Mutations in a nanobody modelled against the bacterial protease Prp

Target, ribosomal processing cysteine protease Prp: MITAEFNYGRNGVLKSFVFSGHDNSGPRGENVICAAASALALNFSQSVVKLLKLRLTGEIKEGLINLSTAEEAGAESAEGLRLLTASVRLGFTSINEKYGEVIKIIETIKD

Starting nanobody (VHH): EVQLVESGGGLVQAGGSLRLSCVASGIIKPDSIMAWYRQPPGNERDWVATIHKTRTFYADSVKGRFTVSRDNAKNTLYLQMNSLEPEDTATYYCWDVRLFIWGQGTLVTVSS

A model of the two together, with the target as the first chain:
Amino acid sequence: MITAEFNYGRNGVLKSFVFSGHDNSGPRGENVICAAASALALNFSQSVVKLLKLRLTGEIKEGLINLSTAEEAGAESAEGLRLLTASVRLGFTSINEKYGEVIKIIETIKD
Amino acid sequence: EVQLVESGGGLVQAGGSLRLSCVASGIIKPDSIMAWYRQPPGNERDWVATIHKTRTFYADSVKGRFTVSRDNAKNTLYLQMNSLEPEDTATYYCWDVRLFIWGQGTLVTVSS
């Protein structure tokens, strides 16, 4: 089960993102879905760093992306982060609409 | 797709109260993170309050005066505003984690 976890601050701005639970041991269709979801998660992570100029901490390794913002985003960067977060979430829900509920999307407030 | 429509704004004297509503046209999940923001004239949009399940969070400037709540059966988010001050004058927007476009909001004007 692929899991995409979005952890928000009190004001609804993303603080951390955890993407996990993909592997290549399943049927061919599941391997393609894992690859598509992984590409979305990686593009999101890079877009935050390169397009918003925000620092991220944490780790990227086999089967796990676990990233946090290093500091609170300013007002302009927070709007960009909200947009990029919505975009990657839309990508995951689009995969789920086509292939069934293959990605578990979790949204929480981490105070 | 969720669309949110704010209402309940108007002109009120300082010390008064208003209740804002935000009606969703789509299905709201019970565990959705929803919030109120406000934009004072000529200023940036500021966070006001957030609700997630039974947990509520408030900006320091409104704590104790404003209460956010949600009626999942009616797909409606509320903001009860008491002890209103002129500094609360703003266009108020509701928000859901699924949204990336702001609506028109509802204008609240607090006169002295």

The target site combines a helical face (Ala75, Glu79, Arg82, Leu83, Ala86, Arg89), strand residues (Tyr8, Glu107, Thr108, Ile109) and loop residues (Arg10, Asn11, Gly12, Val13, Asp111). In the starting model, the nanobody's CDR1 meets the strands, CDR2 lies against target Arg10 and Ile109, and CDR3 reaches from target Tyr8 to the helical face, with framework residues alongside.

All structures are models, and every statement about binding is a prediction drawn from the modelled interface, not a measurement. Mutations are in the nanobody, which is numbered sequentially along its chain rather than by an antibody scheme. Each trial is made from, and compared with, the best design so far.

Trial 1. F57V + R98G is computed to be strongly unfavorable. In CDR2, Phe57 lies across target Arg10, Ile109 and Asp111, whereas the smaller valine reaches only Arg10. In CDR3, Gly98 removes a positive charge from beside target Arg89 but gives up nearly all packing there, and binder Phe100 loses target Ala86. The lost surface probably outweighs any relief from repulsion.

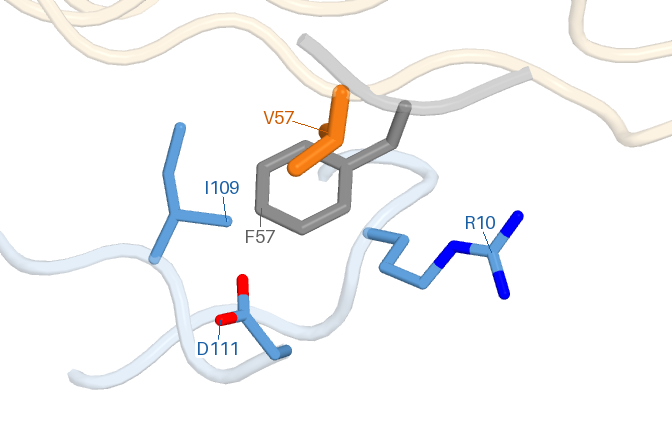
F57V near target Arg10, Ile109 and Asp111, with the old side chain in gray, the new one in orange and target residues in blue. Dashes in these pictures mark polar contacts in a single prediction; the description keeps to bonds found in a majority of the models.

Trial 2. For H52F + F57Y + R98Q, the computed effect is strongly favorable. Phe52 in CDR2 extends the histidine's contact with target Ile109 to Thr108. Tyr57 keeps a ring against target Arg10 and Ile109. Neutral Gln98 still packs on target Arg89, without the charge conflict, and hydrogen bonds to Glu107. Binder Lys29 also ceases to sit close to Arg89, although binder Trp102 loses its hydrogen bond to target Glu79. Better packing and less repulsion may both contribute. All three mutations are carried forward.

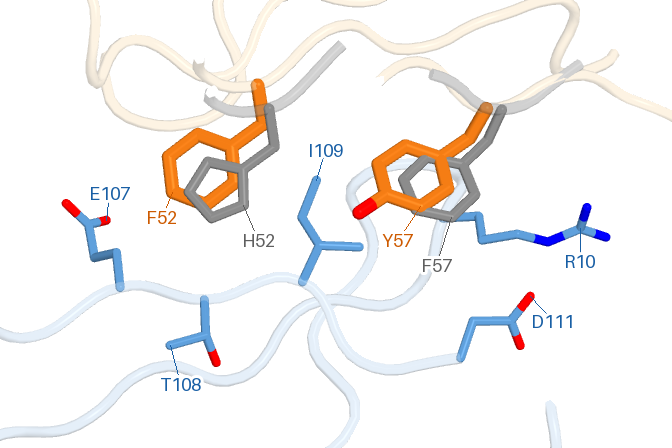
F57Y and H52F with target Arg10, Glu107, Thr108, Ile109 and Asp111.

Trial 3. F52E + V97L is computed to be highly unfavorable. Glu52 keeps target Ile109 but loses Thr108, and it places an acid on a strand that already carries Glu107. Leu97 in CDR3 touches target Tyr8 and Gly12, just as valine does. Binder Trp47 loses a hydrogen bond to the target Arg10 backbone, which suggests a small shift in the fit.

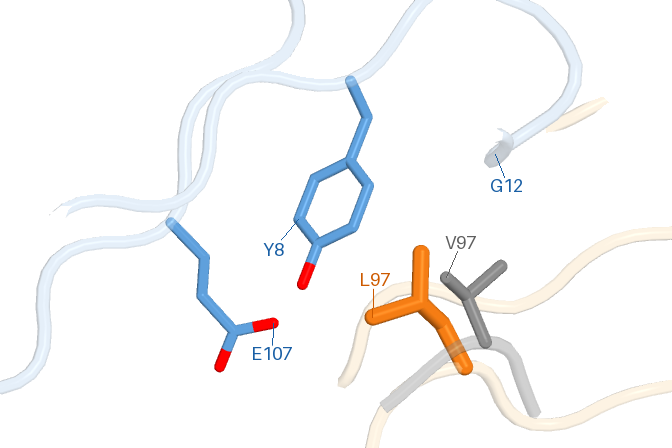
V97L beside target Tyr8, Gly12 and Glu107.

Trial 4. The combination I33F + F52Y + V97I gives a strongly unfavorable computed result. In CDR1, Phe33 keeps the isoleucine's contact with target Ile109 but trades Tyr8 for Gly12. Tyr52 loses target Thr108, while Ile97 retains valine's partners. Each side chain grows without widening the interface, so crowding is plausible, though the contacts do not establish it.

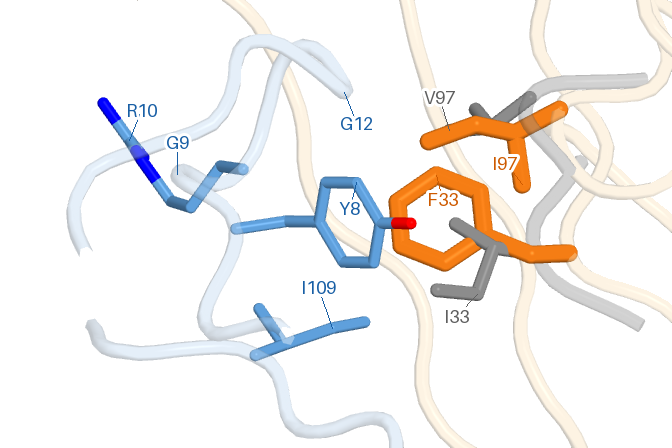
I33F and V97I among target Tyr8, Gly9, Arg10, Gly12 and Ile109.

Trial 5. F52V + Y58N + L99F is computed to be unfavorable by a wide margin. The short Val52 reaches target Ile109 but not Thr108. The backbone of CDR2 Tyr58 hydrogen bonds to target Arg10, whereas Asn58 only grazes it. In CDR3, Leu99 has little contact and Phe99 has none that persists. Binder Gln98 also lets go of target Glu107, so several anchors appear to loosen together.

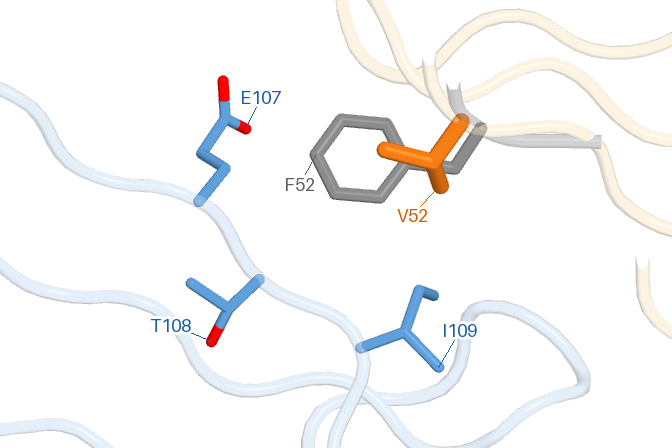
F52V next to target Glu107, Thr108 and Ile109.

Trial 6. With I33V + L99G + F100A, the computed change is heavily unfavorable. Phe100 in CDR3 covers target Arg82, Leu83 and Ala86, a helical patch that alanine hardly reaches. Val33 loses target Tyr8, Gly99 merely brushes Ala86, and the hydrogen bond from binder Gln98 to target Glu107 disappears. Binder Arg45 and Trp102 regain polar contacts with target Glu79, but these apparently cannot make up for the losses.

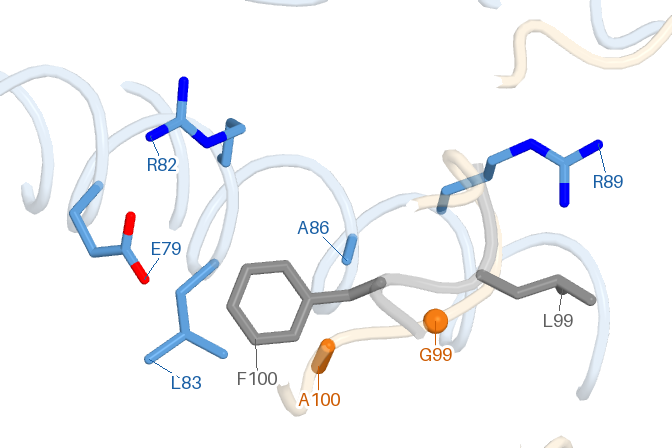
F100A and L99G facing target Glu79, Arg82, Leu83, Ala86 and Arg89.

Trial 7. T50Q + V97N is computed to be strongly unfavorable, and the complex cannot be modelled with confidence. In the parent, CDR2 Thr50 hydrogen bonds to the target Arg10 backbone, and Val97 rests on target Tyr8 and Gly12. Glutamine may be too long for the first role and asparagine too polar for the second, but no reliable contacts are available to test this.

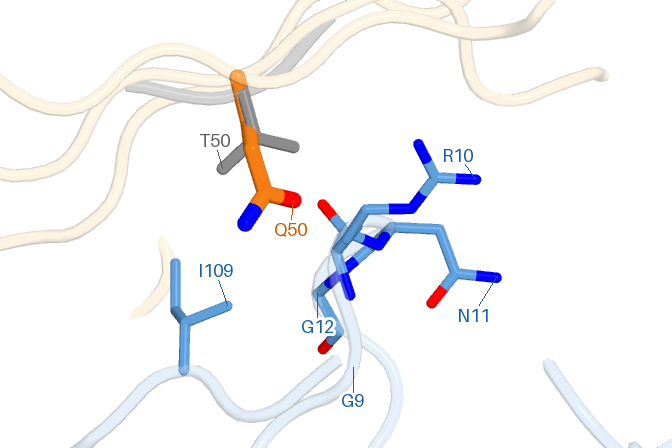
T50Q laid onto the earlier design's pose, with target Gly9, Arg10, Asn11, Gly12 and Ile109.

Trial 8. The computed outcome of I33F + V97T + L99Y is very unfavorable. Phe33 now spreads over target Tyr8, Asn11, Gly12 and Ile109. Thr97, similar to valine in shape but polar, leaves Tyr8 and Gly12 and forms a backbone hydrogen bond to target Arg89. Tyr99 remains peripheral. Binder Gln98 loses both its Arg89 packing and its bond to target Glu107, so a displaced CDR3 may outweigh the broader CDR1 contact.

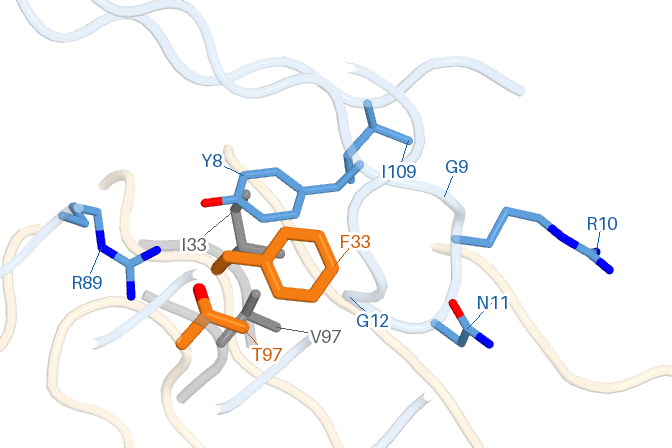
I33F and V97T with target Tyr8, the Gly9 to Gly12 segment, Arg89 and Ile109.

Trial 9. F52Y + Y58M + F100W is computed to be markedly unfavorable. Tyr52 and Trp100 touch the same target residues as the phenylalanines they replace, so their added bulk brings no new partners. The visible loss is at Met58, which lacks the backbone hydrogen bond to target Arg10. A side chain can influence where its backbone sits, but this change alone may not explain so large a decline.

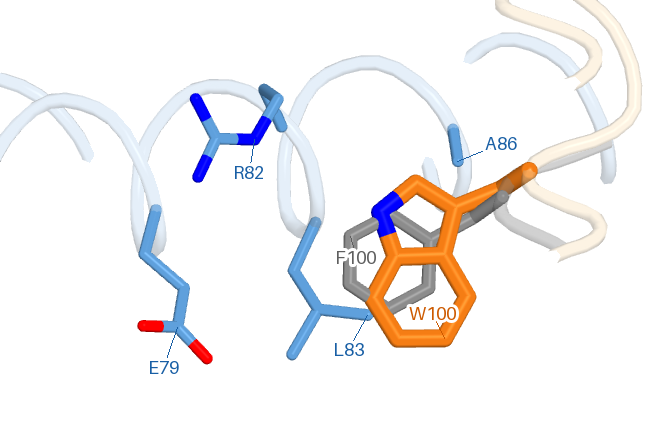
F100W against target Glu79, Arg82, Leu83 and Ala86.

Trial 10. For T50Y + V97L + F100S, the computed result is strongly unfavorable, and no dependable binding arrangement emerges. Tyr50 puts a large ring where threonine bonds to the target Arg10 backbone, Leu97 enlarges the residue against target Tyr8, and Ser100 removes the ring from the helical patch. Crowding at the loop and lost packing at the helix are both possible causes.

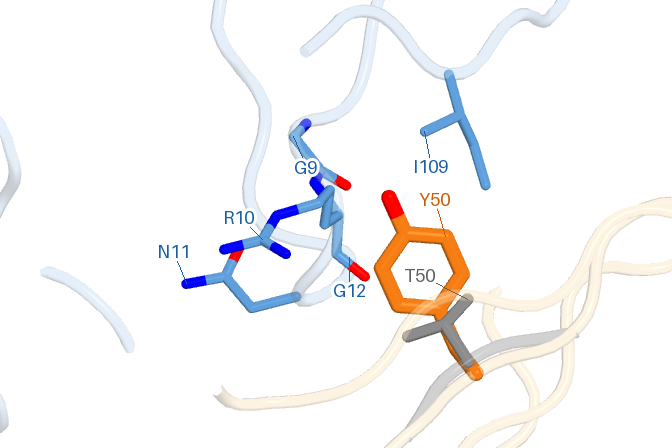
T50Y superimposed on the earlier design's pose, near target Gly9 to Gly12 and Ile109.

Trial 11. F52R + Y57L is computed to be sharply unfavorable, leaving the nanobody's placement uncertain. The mutations remove both CDR2 rings that pack on target Ile109. A flexible, charged arginine and a smaller leucine probably cover this nonpolar side chain less well, and Arg52 adds positive charge to a loop that also faces target Arg10.

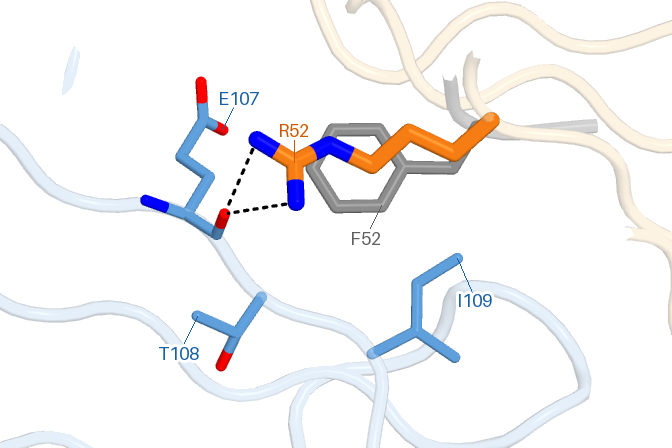
F52R with target Glu107, Thr108 and Ile109.

Trial 12. Y57I + Q98D + L99D has a strongly unfavorable computed effect, and the model settles on no trustworthy complex. Ile57 removes the ring from target Arg10 and Ile109. The aspartates might seem suited to target Arg89, but position 98 also faces Glu107, which an acid would be expected to repel.

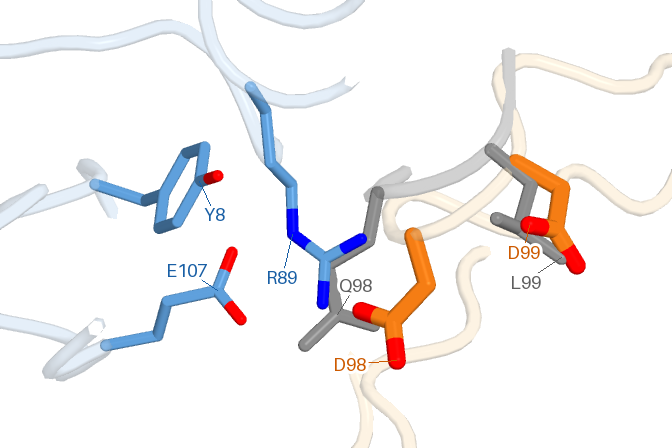
Q98D and L99D placed on the earlier design's pose, beside target Tyr8, Arg89 and Glu107.

Trial 13. W95F + F100Y is computed to be favorable. Tyr100 preserves the ring's packing on target Arg82, Leu83 and Ala86, and adds packing and a hydrogen bond to Glu79. The smaller Phe95 in CDR3 keeps target Arg82 but releases Gly12, and binder Trp47 loses its bond to the target Arg10 backbone. The new hydroxyl is a plausible source of the gain, though it is not tested alone. Both mutations are carried forward.

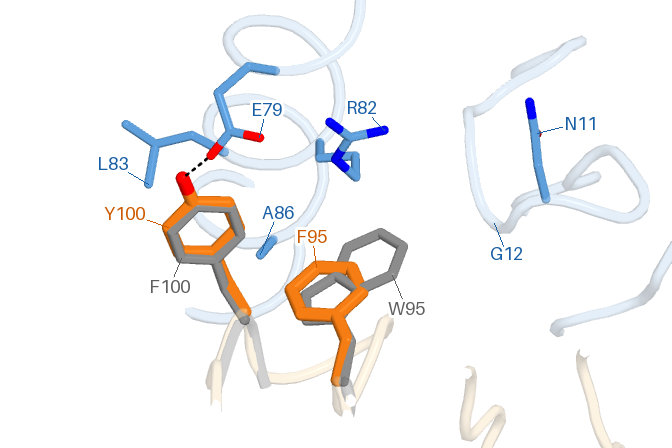
F100Y and W95F with target Asn11, Gly12, Glu79, Arg82, Leu83 and Ala86.

Trial 14. Q98D + Y100I is computed to be highly unfavorable. Asp98 makes a backbone hydrogen bond to target Arg89, but the glutamine's bond to Glu107 gives way to a close approach of negative charges. Ile100 retains target Arg82 and Ala86 while losing Glu79 and Leu83, and binder Tyr37 no longer packs on Arg82. Repulsion and poorer coverage of the helix could each contribute.

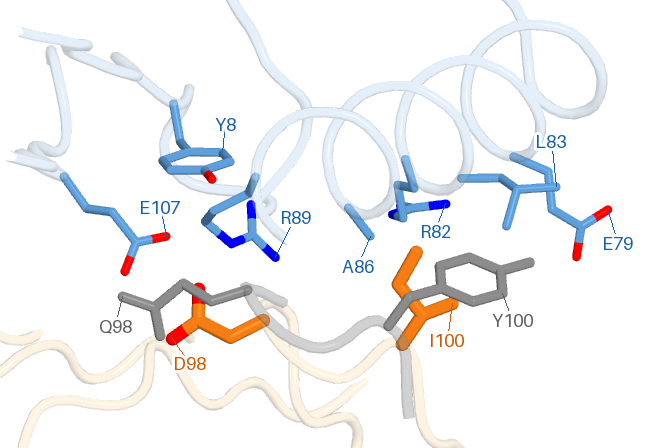
Y100I and Q98D among target Tyr8, Glu79, Arg82, Leu83, Ala86, Arg89 and Glu107.

Trial 15. The pair F52P + Y57F is computed to be unfavorable. Pro52 keeps target Ile109 but loses Thr108. Phe57 packs on target Arg10, Ile109 and Asp111, as Tyr57 does in the best design so far, and binder Arg55 gains a salt bridge to Asp111. Keeping a ring at 57 and adding this ion pair may limit the decline.

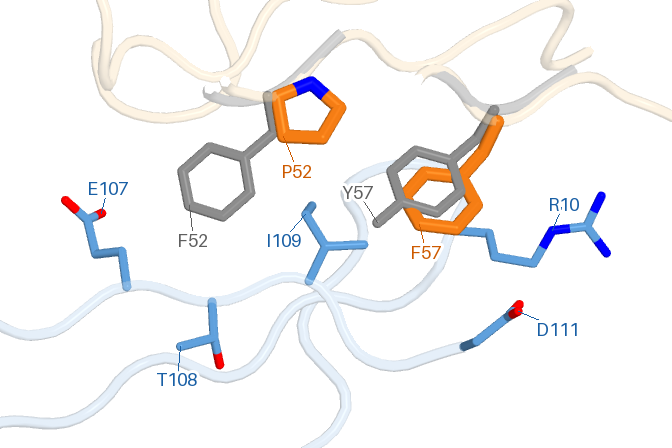
Y57F and F52P beside target Arg10, Glu107, Thr108, Ile109 and Asp111.

Trial 16. For T50P + F52L + Y57F, the computed change is strongly unfavorable. Leu52 retains target Thr108 and Ile109, while Phe57 loses Asp111. Pro50 packs on target Arg10 but, having neither a hydroxyl nor a backbone NH, cannot donate threonine's hydrogen bond. Binder Tyr58 loses its bond to Arg10 as well, and binder Tyr37 leaves target Arg82. The disturbance thus seems to spread beyond CDR2.

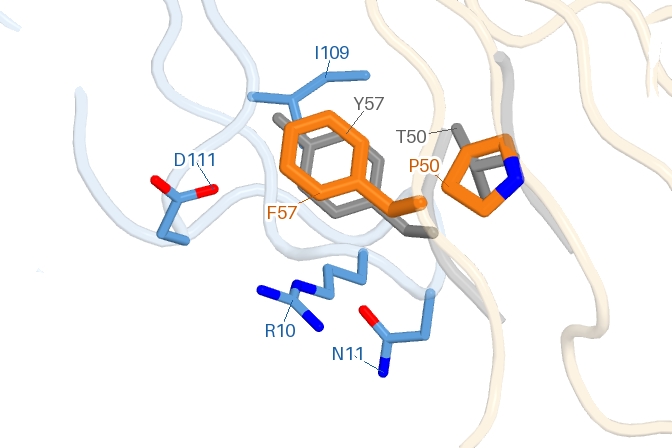
Y57F and T50P near target Arg10, Asn11, Ile109 and Asp111.

Trial 17. F52I + Y57R + Q98L is computed to be very unfavorable. Arg57 forms a salt bridge with target Asp111 but abandons Ile109, and Ile52 loses target Thr108. Leu98 packs on target Tyr8, Arg89 and Glu107, yet its nonpolar side chain cannot hydrogen bond. The new ion pair and Tyr8 contact apparently fail to offset these losses.

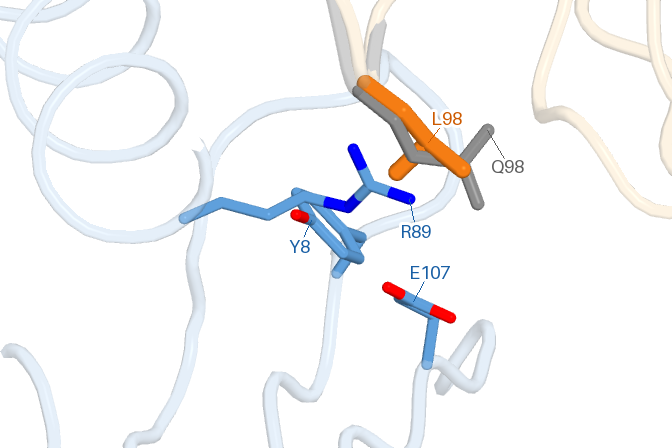
Q98L with target Tyr8, Arg89 and Glu107.

Trial 18. R55K + F95W + Q98R gives a strongly unfavorable computed outcome. Neither arginine nor lysine at CDR2 position 55 holds a steady target contact, and Trp95 packs on target Arg82 as phenylalanine does. Arg98 packs on target Glu107 without the glutamine's hydrogen bond, and again brings positive charge close to Arg89. It is the likeliest cause, since Trp95 is also present in the favorable design of trial 2.

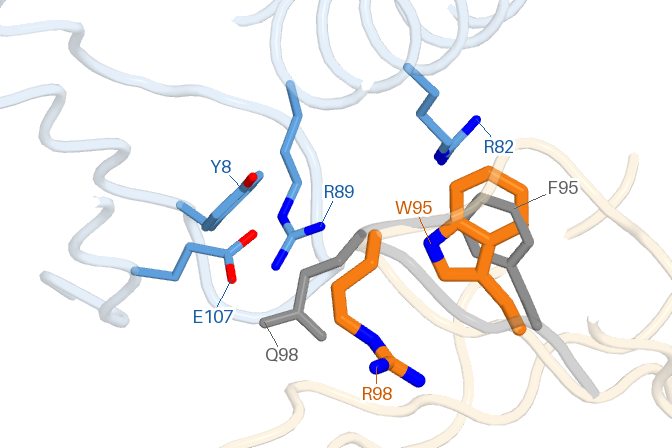
Q98R and F95W with target Tyr8, Arg82, Arg89 and Glu107.

The best design overall comes from trial 13 and carries H52F + F57Y + W95F + R98Q + F100Y. Its interface is modelled with confidence, and its predicted binding is far more favorable than that of the starting nanobody.

Final nanobody: EVQLVESGGGLVQAGGSLRLSCVASGIIKPDSIMAWYRQPPGNERDWVATIFKTRTYYADSVKGRFTVSRDNAKNTLYLQMNSLEPEDTATYYCFDVQLYIWGQGTLVTVSS

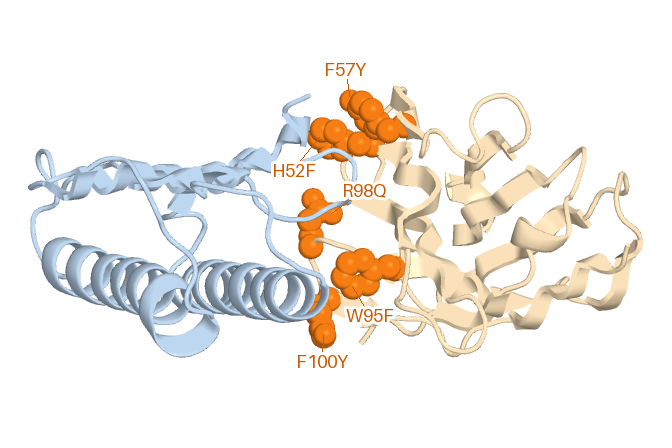
The whole final complex, with the target in pale blue, the nanobody in pale orange and the side chains that differ from the start as orange spheres.

Because every trial combines mutations, the preferences at individual positions are inferences. On the strands, the predictions favor aromatic CDR2 residues, with Phe52 on target Thr108 and Ile109, and Tyr57 across target Arg10, Ile109 and Asp111. Compact nonpolar residues, binder Ile33 and Val97, suit the surface around target Tyr8. The target's Arg10 and Asn11 loop is held by hydrogen bonds from binder Thr50, Tyr37 and the Tyr58 backbone, with Trp47 packed alongside.

On the helical face, the predictions favor Tyr100, whose ring covers target Arg82, Leu83 and Ala86 and whose hydroxyl can pair with Glu79. Binder Phe95, Tyr37 and Trp102 add packing on Arg82. Position 98 lies between oppositely charged target Arg89 and Glu107, and appears best filled by a neutral hydrogen bonding residue such as glutamine. The predictions argue against either charge at 98, against losing the rings at 52, 57 and 100, against larger or polar residues at 97, and against replacements at 50 or 58 that disturb the hold on target Arg10.